# Review of a nanobody series against a Bacteroidota ferredoxin

The starting design was a 119-residue nanobody (VHH), modelled with all three CDR loops against a ferredoxin from Bacteroidota.

Target sequence: MIHITVEDRTGSVETIEIPEDINLSLMEVLKASEYNILATCGGMALCATCHVEVLSGMERLHEASDDELNMLDTLPDADENSRLACQIRLNEQLDGLHIKIKGSLD

Starting nanobody: EVQLVESGGGLVQPGGSLTLSCAASGFTVIDNPVAWYRQAPGKKRELVAGIYIGGVTEYMDSVKGRFTISRDNAKNSVYLQMNSLRAEDTAVYYCATVEVRSKGFTFVWGQGTLVTVSS

Computed backbone of the complex, before any changes:
Amino acid sequence: MIHITVEDRTGSVETIEIPEDINLSLMEVLKASEYNILATCGGMALCATCHVEVLSGMERLHEASDDELNMLDTLPDADENSRLACQIRLNEQLDGLHIKIKGSLD
Amino acid sequence: EVQLVESGGGLVQPGGSLTLSCAASGFTVIDNPVAWYRQAPGKKRELVAGIYIGGVTEYMDSVKGRFTISRDNAKNSVYLQMNSLRAEDTAVYYCATVEVRSKGFTFVWGQGTLVTVSS
């Protein structure tokens, strides 16, 4: 099991258990867990609605692509710890990842 | 209630083809991941192919180029086209999705469909 800790927009923190034998994206996990992630891009195009801040575990993520970085640059609240959840595929290396939801509900 | 029903398994010669179907109910295949797994006798169940939100697909290395996963949103179904079948592809094939329960995700499995590749 992969354990992901999620801080929602209200400051509430919960840990989610995900099986390792399926390669879900972080966006899929957050959407299915009803964290109010719109994910209007469906995971294929980069969009602002899946913006998260990585509070712990950034060193274990692959580097963001130029397309991801360009999308993040359009977001006024993005910083050096910002990622797009649709670009993060979960595996055993990401066990213990801690993120905060930043994406707009619009 | 989330349910998955597989069909399309059977006996086929090496080099042959089969199409497996997975009919879904209680959720939509466009909005949820669906994957095919297989289990040969005495072996662990292994991921064969997955189709994820946004249409992203993934395959285990040994089936790349031979198997194709697809979905039909109108029929709420997922398919596995298996070409160039080999004896090592013999297994019970399951489709599965995940569902949130309590504090995590759990698999929901179909009943399985047997594929036998034998001369």

All structures were predicted, and effects on binding were estimated by scoring their interfaces, with nothing measured. Numbering runs sequentially along each chain, without an antibody scheme, and residues belong to the nanobody unless assigned to the target.

In CDR3, Phe105 lay against a hydrophobic patch of target Ile16, Ile18, Leu24, Val29 and Ala32, with a backbone-to-backbone hydrogen bond to target Glu17. Phe107 covered target loop residues Pro19, Asp21 and Ile22. Val98 met target Ile22 and Leu24, and Val100 met target Ala32.

In CDR2, Tyr52 rested on target Asn23, Glu28 and Arg89, and Ile53 on the target helix at Met27 and Glu28. Gly54 and Glu58 hydrogen-bonded to target Gly42 and Asn23, respectively. Pro33 of CDR1 touched target Leu24, while framework Tyr37 hydrogen-bonded to the backbone of target Asp21.

Each trial was made from and compared with the reference, the best design up to that point.

## Trial 1: p.Gly54Leu and p.Phe107Val

The pair p.Gly54Leu and p.Phe107Val was inferior to the starting design by the score. No reliable placement emerged, so the new contacts are unknown. Leucine may have crowded the approach of Gly54 to target Gly42, or valine may have covered too little of the target's Pro19 loop.

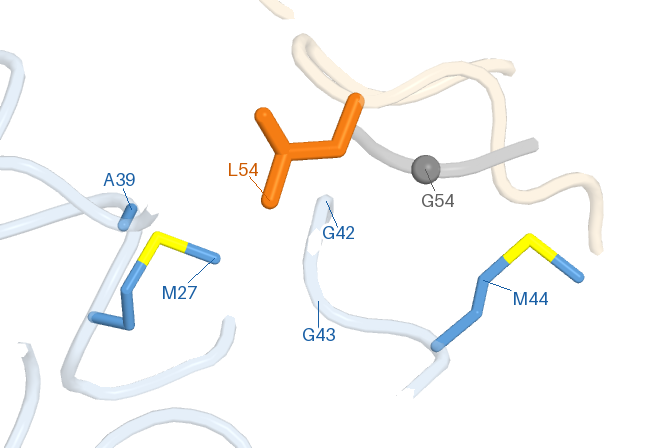
The p.Gly54Leu site, with the old residue in gray, the new side chain in orange, and target residues including Met27, Gly42 and Gly43 in blue. Each close-up shows one of several predicted models, with close polar atoms joined by dashes; the discussion ignores those that don't recur across predictions.

## Trial 2: p.Ile53Ser and p.Phe107Tyr

The calculation strongly disfavored p.Ile53Ser with p.Phe107Tyr. Again the complex could not be modelled with confidence. Serine removed hydrophobic bulk that had faced target Met27, and tyrosine added a hydroxyl to the ring that had covered target Pro19 and Ile22. Either could have been responsible.

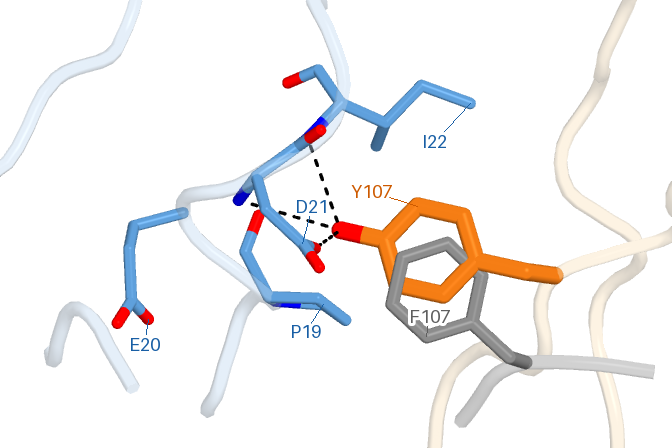
Mutation p.Phe107Tyr beside target Pro19, Glu20, Asp21 and Ile22.

## Trial 3: p.Tyr52Phe and p.Gly104Ala

Together, p.Tyr52Phe and p.Gly104Ala were superior by the score and became the reference. The ring at 52 kept target Glu28 but left target Asn23 and Arg89 for Leu24. Ala104 in CDR3 only grazed target Glu17, yet neighboring Lys103 gained a salt bridge to target Glu14 and contact with target Ile16. Alanine may have steadied the loop, although this trial alone could not apportion credit.

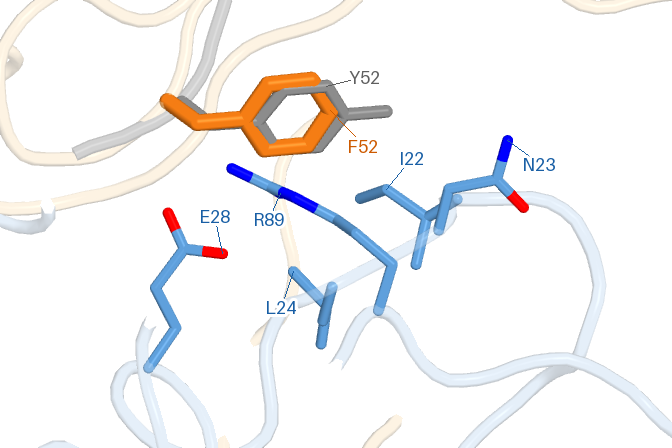
Mutation p.Tyr52Phe among target Asn23, Leu24, Glu28 and Arg89.

## Trial 4: p.Phe52Val

With p.Phe52Val, the design was inferior by the score. Valine still reached target Glu28 but no longer Leu24. Ile53 lost its packing and backbone hydrogen bond with target Glu28, and Glu58 its bond to target Asn23. Despite new contacts elsewhere, the smaller side chain seemed to support CDR2 less well.

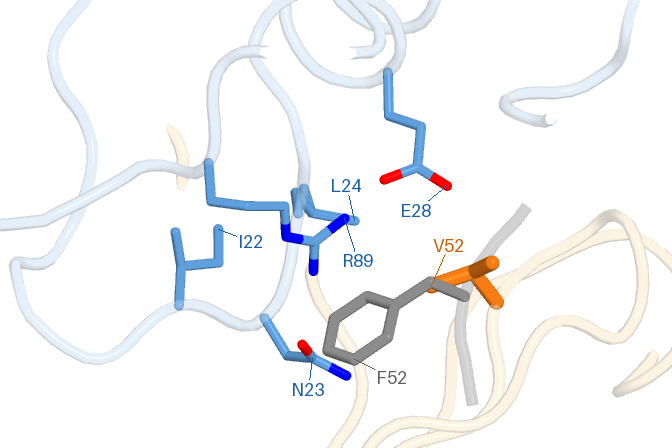
Mutation p.Phe52Val near target Asn23, Leu24 and Glu28.

## Trial 5: p.Ile53Glu and p.Phe107Ile

The combination of p.Ile53Glu and p.Phe107Ile was disfavored by the calculation. Glu53 formed a salt bridge with target Lys31 but brought its negative charge close to target Glu28. Ile107 retained target Pro19 while losing Asp21 and Ile22, and Val100 left target Ala32. Charge repulsion, thinner packing or both may have outweighed the bridge.

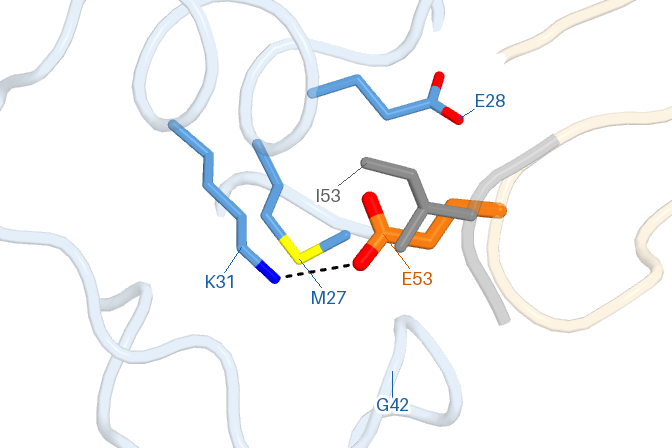
Mutation p.Ile53Glu with target Met27, Glu28 and Lys31.

## Trial 6: p.Ile53Phe and p.Phe105Val

Pairing p.Ile53Phe with p.Phe105Val proved inferior by the score. Phe53 spread further over the target, reaching its Ala39, Gly42 and Gly43. Val105 kept the backbone bond but lost target Ile16, Leu24 and Ala32, and Lys103 lost its bridge to target Glu14. The wider CDR2 contact apparently did not offset the CDR3 losses.

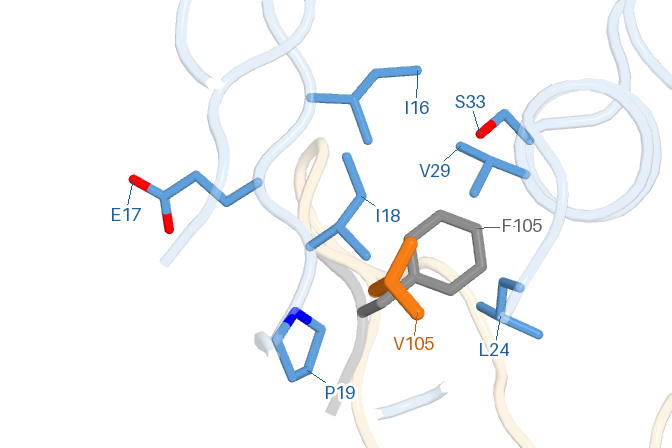
Mutation p.Phe105Val amid target Ile16, Ile18, Leu24 and Val29.

## Trial 7: p.Phe52Tyr

The reversion p.Phe52Tyr was favored by the calculation and carried forward. Tyrosine gave up target Leu24, lay against target Ile22, Asn23, Glu28 and Arg89, and hydrogen-bonded to the backbone of target Ile22. Its hydroxyl appeared to suit this polar edge of the site.

The new reference differed from the start only by p.Gly104Ala, which therefore accounted for the gain in trial 3.

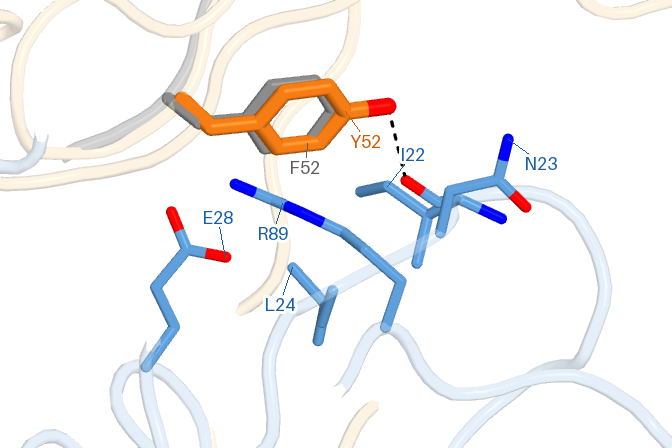
Mutation p.Phe52Tyr beside target Ile22, Asn23, Glu28 and Arg89.

## Trial 8: p.Tyr52Arg

By the score, p.Tyr52Arg was inferior. Arginine made a salt bridge with target Glu28 but sat near the positive target Arg89, and the hydrogen bond to the target backbone disappeared. Tyr37, Ile53 and Val98 also lost packing. With opposite target charges so close together, attraction to one probably came with repulsion from the other.

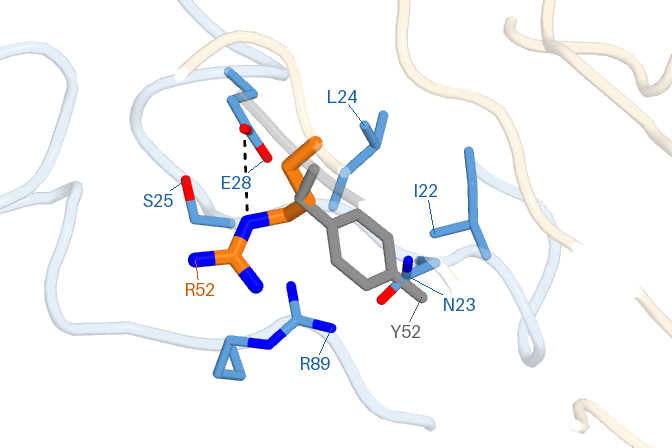
Mutation p.Tyr52Arg with target Leu24, Glu28 and Arg89.

## Trial 9: p.Pro33Glu

In CDR1, p.Pro33Glu was heavily disfavored by the calculation. Proline had rested on target Leu24, and the variant gave no dependable complex to inspect. A charge beside that hydrophobic residue, or the loss of proline's backbone restraint, could explain the result.

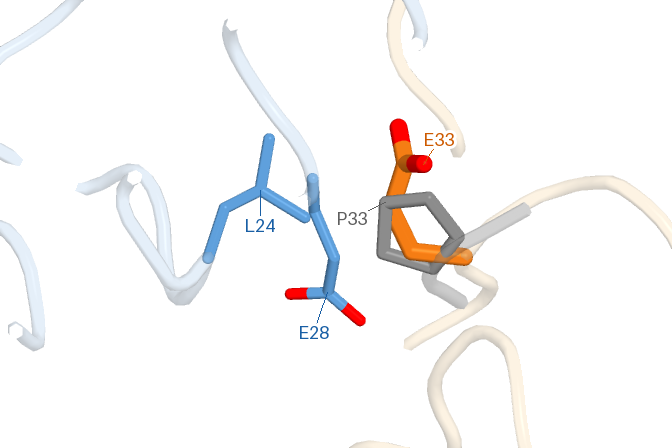
Mutation p.Pro33Glu near target Leu24 and Glu28.

## Trial 10: p.Val100Tyr

The p.Val100Tyr variant was superior by the score and replaced the reference. Where valine had met only target Ala32, tyrosine reached target Ile16, Ser33 and Glu34 and hydrogen-bonded to that glutamate. A long ring with a polar tip plausibly suited this boundary between hydrophobic and acidic surface. Elsewhere, Lys103 exchanged some contacts, and the Tyr52 hydrogen bond moved to the backbone of target Asn23.

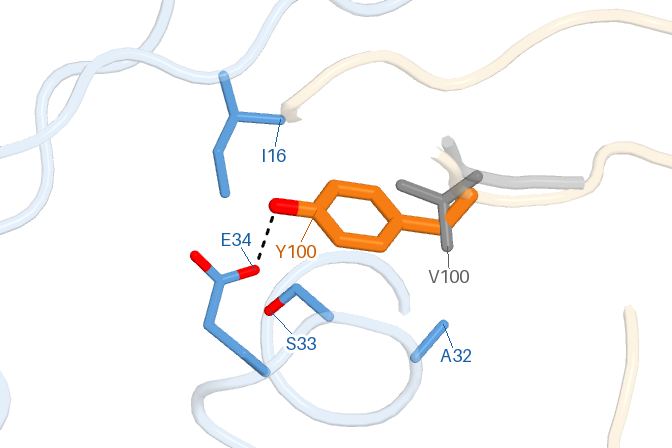
Mutation p.Val100Tyr among target Ile16, Ala32, Ser33 and Glu34.

## Trial 11: p.Tyr52Thr

Introducing p.Tyr52Thr made the design far inferior by the score. Threonine touched only target Glu28, forfeiting the ring's other packing and its hydrogen bond. Glu58 left target Asn23 for a salt bridge with target Arg89. A hydroxyl on so short a side chain evidently could not stand in for tyrosine.

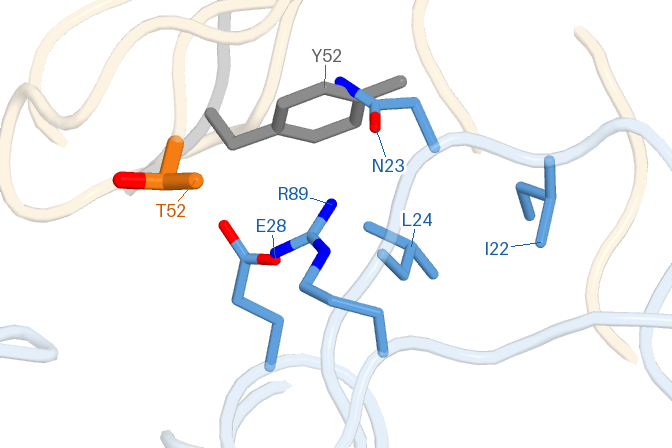
Mutation p.Tyr52Thr alongside target Ile22, Asn23, Glu28 and Arg89.

## Trial 12: p.Gly54Asp and p.Tyr100Trp

The calculation disfavored p.Gly54Asp with p.Tyr100Trp by a wide margin. Asp54 met target Gly43, whereas glycine had just brushed target Gly42. Trp100 covered the same residues as tyrosine but lacked the hydrogen bond to target Glu34, and Tyr52 lost its bond to target Asn23. The cost could have arisen in either loop.

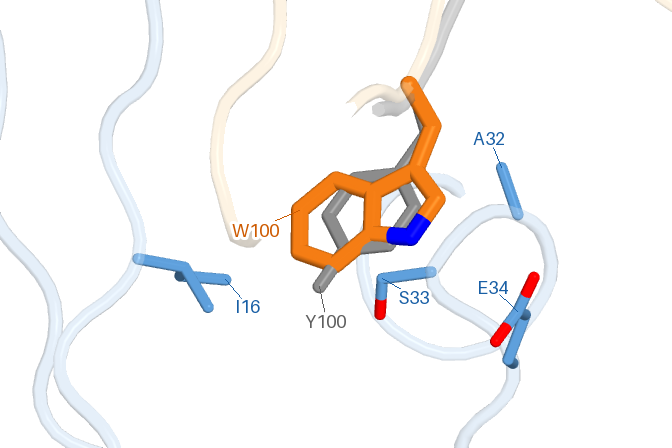
Mutation p.Tyr100Trp beside target Ile16, Ser33 and Glu34.

## Trial 13: p.Tyr52His

Mutation p.Tyr52His was inferior by the score. Histidine hydrogen-bonded to target Glu28 and Arg89 but gave up target Ile22 and the bond to the target backbone. Tyr100 also lost hold of target Glu34. The new polar contacts seemingly counted for less than those they displaced.

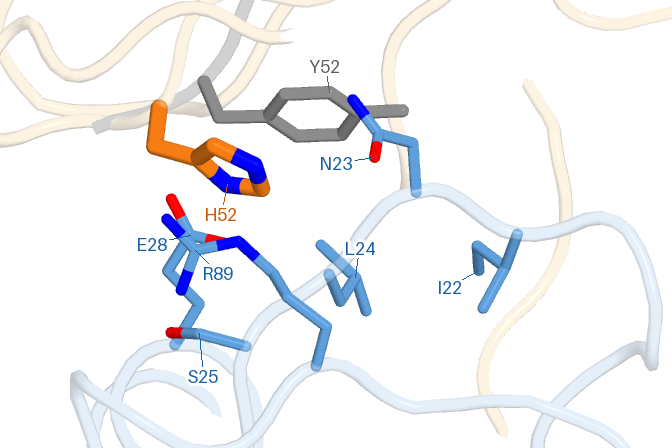
Mutation p.Tyr52His amid target Asn23, Leu24, Glu28 and Arg89.

## Trial 14: p.Phe105Val

Tried alone, p.Phe105Val was disfavored by the calculation. Valine kept the backbone bond to target Glu17 and touched target Ile18 and Pro19, but no longer covered target Ile16, Leu24, Val29 or Ala32. Tyr100 again parted from target Glu34. Hydrophobic character without the ring's reach appeared insufficient, consistent with trial 6.

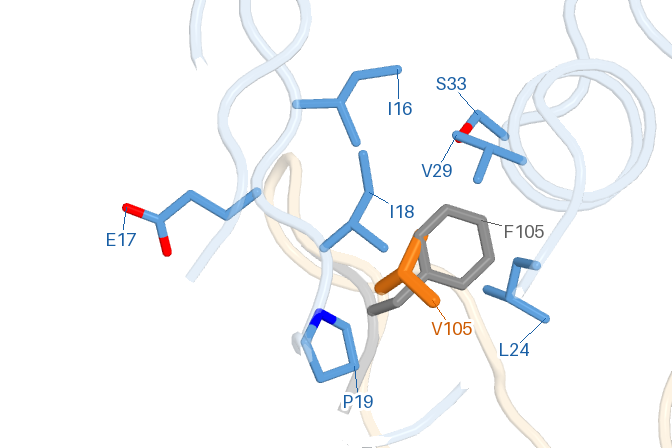
Mutation p.Phe105Val with target Ile16, Glu17, Ile18, Pro19 and Val29.

## Trial 15: p.Ile53Leu

The score put p.Ile53Leu about level with the reference, which was retained. Like isoleucine, leucine lay on target Met27, Glu28 and Lys31 and kept the backbone hydrogen bond. Glu58 lost its bond to target Asn23 without evident cost.

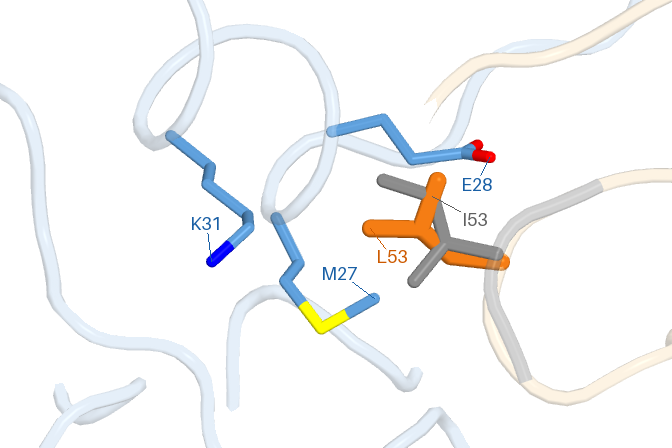
Mutation p.Ile53Leu near target Met27, Glu28 and Lys31.

## Trial 16: p.Phe105Tyr

Adding a hydroxyl through p.Phe105Tyr was inferior by the score. Tyrosine gained a hydrogen bond to the backbone of target Val29 but lost target Leu24 and Ala32. Fitting a polar group into this hydrophobic patch probably cost more than the bond returned.

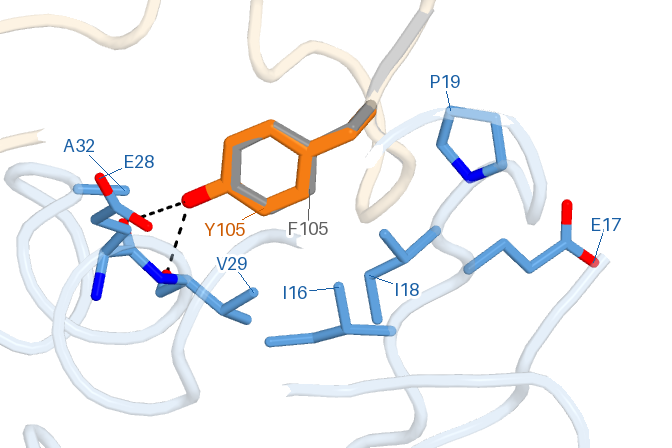
Mutation p.Phe105Tyr among target Ile16, Ile18, Val29 and Ala32.

## Trial 17: p.Ile53Tyr

The calculation was essentially indifferent to p.Ile53Tyr, and Ile53 stayed. Tyrosine preserved the helix contacts and added target Gly42, while Pro33 gained target Ile22. The position seemed to have room for a ring, though the contacts did not explain why extra packing brought no benefit.

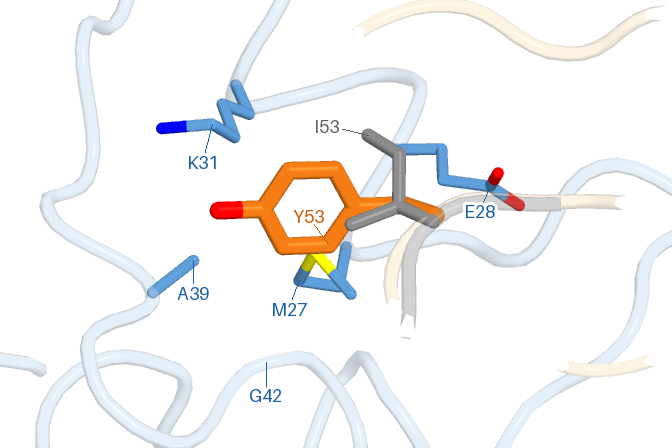
Mutation p.Ile53Tyr beside target Met27, Glu28, Lys31 and Gly42.

## Trial 18: p.Tyr52Ser and p.Phe107Met

The variant carrying p.Tyr52Ser and p.Phe107Met was markedly inferior by the score. Serine made only glancing contact with target Glu28 and Gly42. Met107 kept target Pro19 and Ile22, but both it and Tyr37 lost packing against target Asp21. The loss at 52 resembled that with threonine, although methionine's share could not be separated.

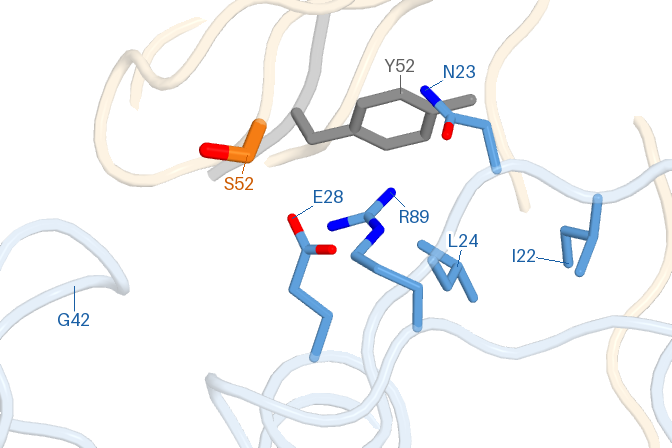
Mutation p.Tyr52Ser with target Asn23, Glu28, Gly42 and Arg89.

## The final design: p.Val100Tyr and p.Gly104Ala

The best design overall came from trial 10. It was far superior to the start by the score, and its interface was predicted with confidence.

Final nanobody: EVQLVESGGGLVQPGGSLTLSCAASGFTVIDNPVAWYRQAPGKKRELVAGIYIGGVTEYMDSVKGRFTISRDNAKNSVYLQMNSLRAEDTAVYYCATVEYRSKAFTFVWGQGTLVTVSS

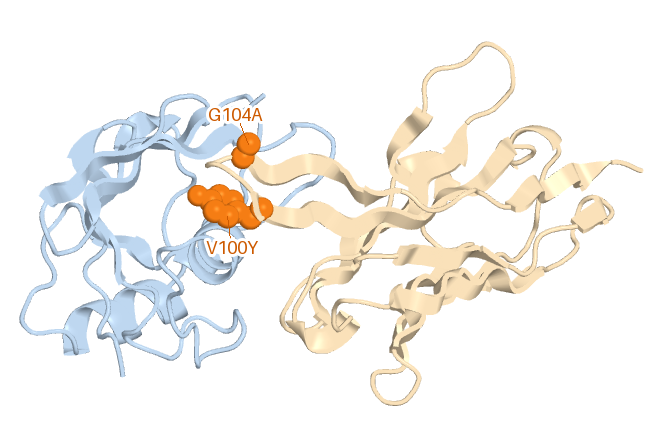
The final complex, with the target in pale blue, the nanobody in pale orange, and the side chains of Tyr100 and Ala104 as orange spheres.

## What the predictions favored on this ferredoxin

The modelled interface rested largely on aromatic side chains matched to their surroundings. Phenylalanine at 105 suited the hydrophobic patch between the target's strand and helix. Tyrosine was favored at the polar margins, at 52 by the target's Asn23 loop and at 100 by target Glu34. Alanine was preferred to glycine at 104, perhaps for shaping CDR3, where Lys103 ended up with a salt bridge to target Glu34 and a backbone bond to target Glu17.

Position 53 accepted isoleucine, leucine or tyrosine about equally. Gly54 and Phe107 remained the safer choices, although they were changed only alongside other mutations. The predictions argued against glutamate in place of Pro33, valine or tyrosine at 105, and every replacement tried for Tyr52, especially short polar ones. They also gave no reason to trade broad packing for a new hydrogen bond, or to add a salt bridge that put a like charge beside target Glu28 or Arg89.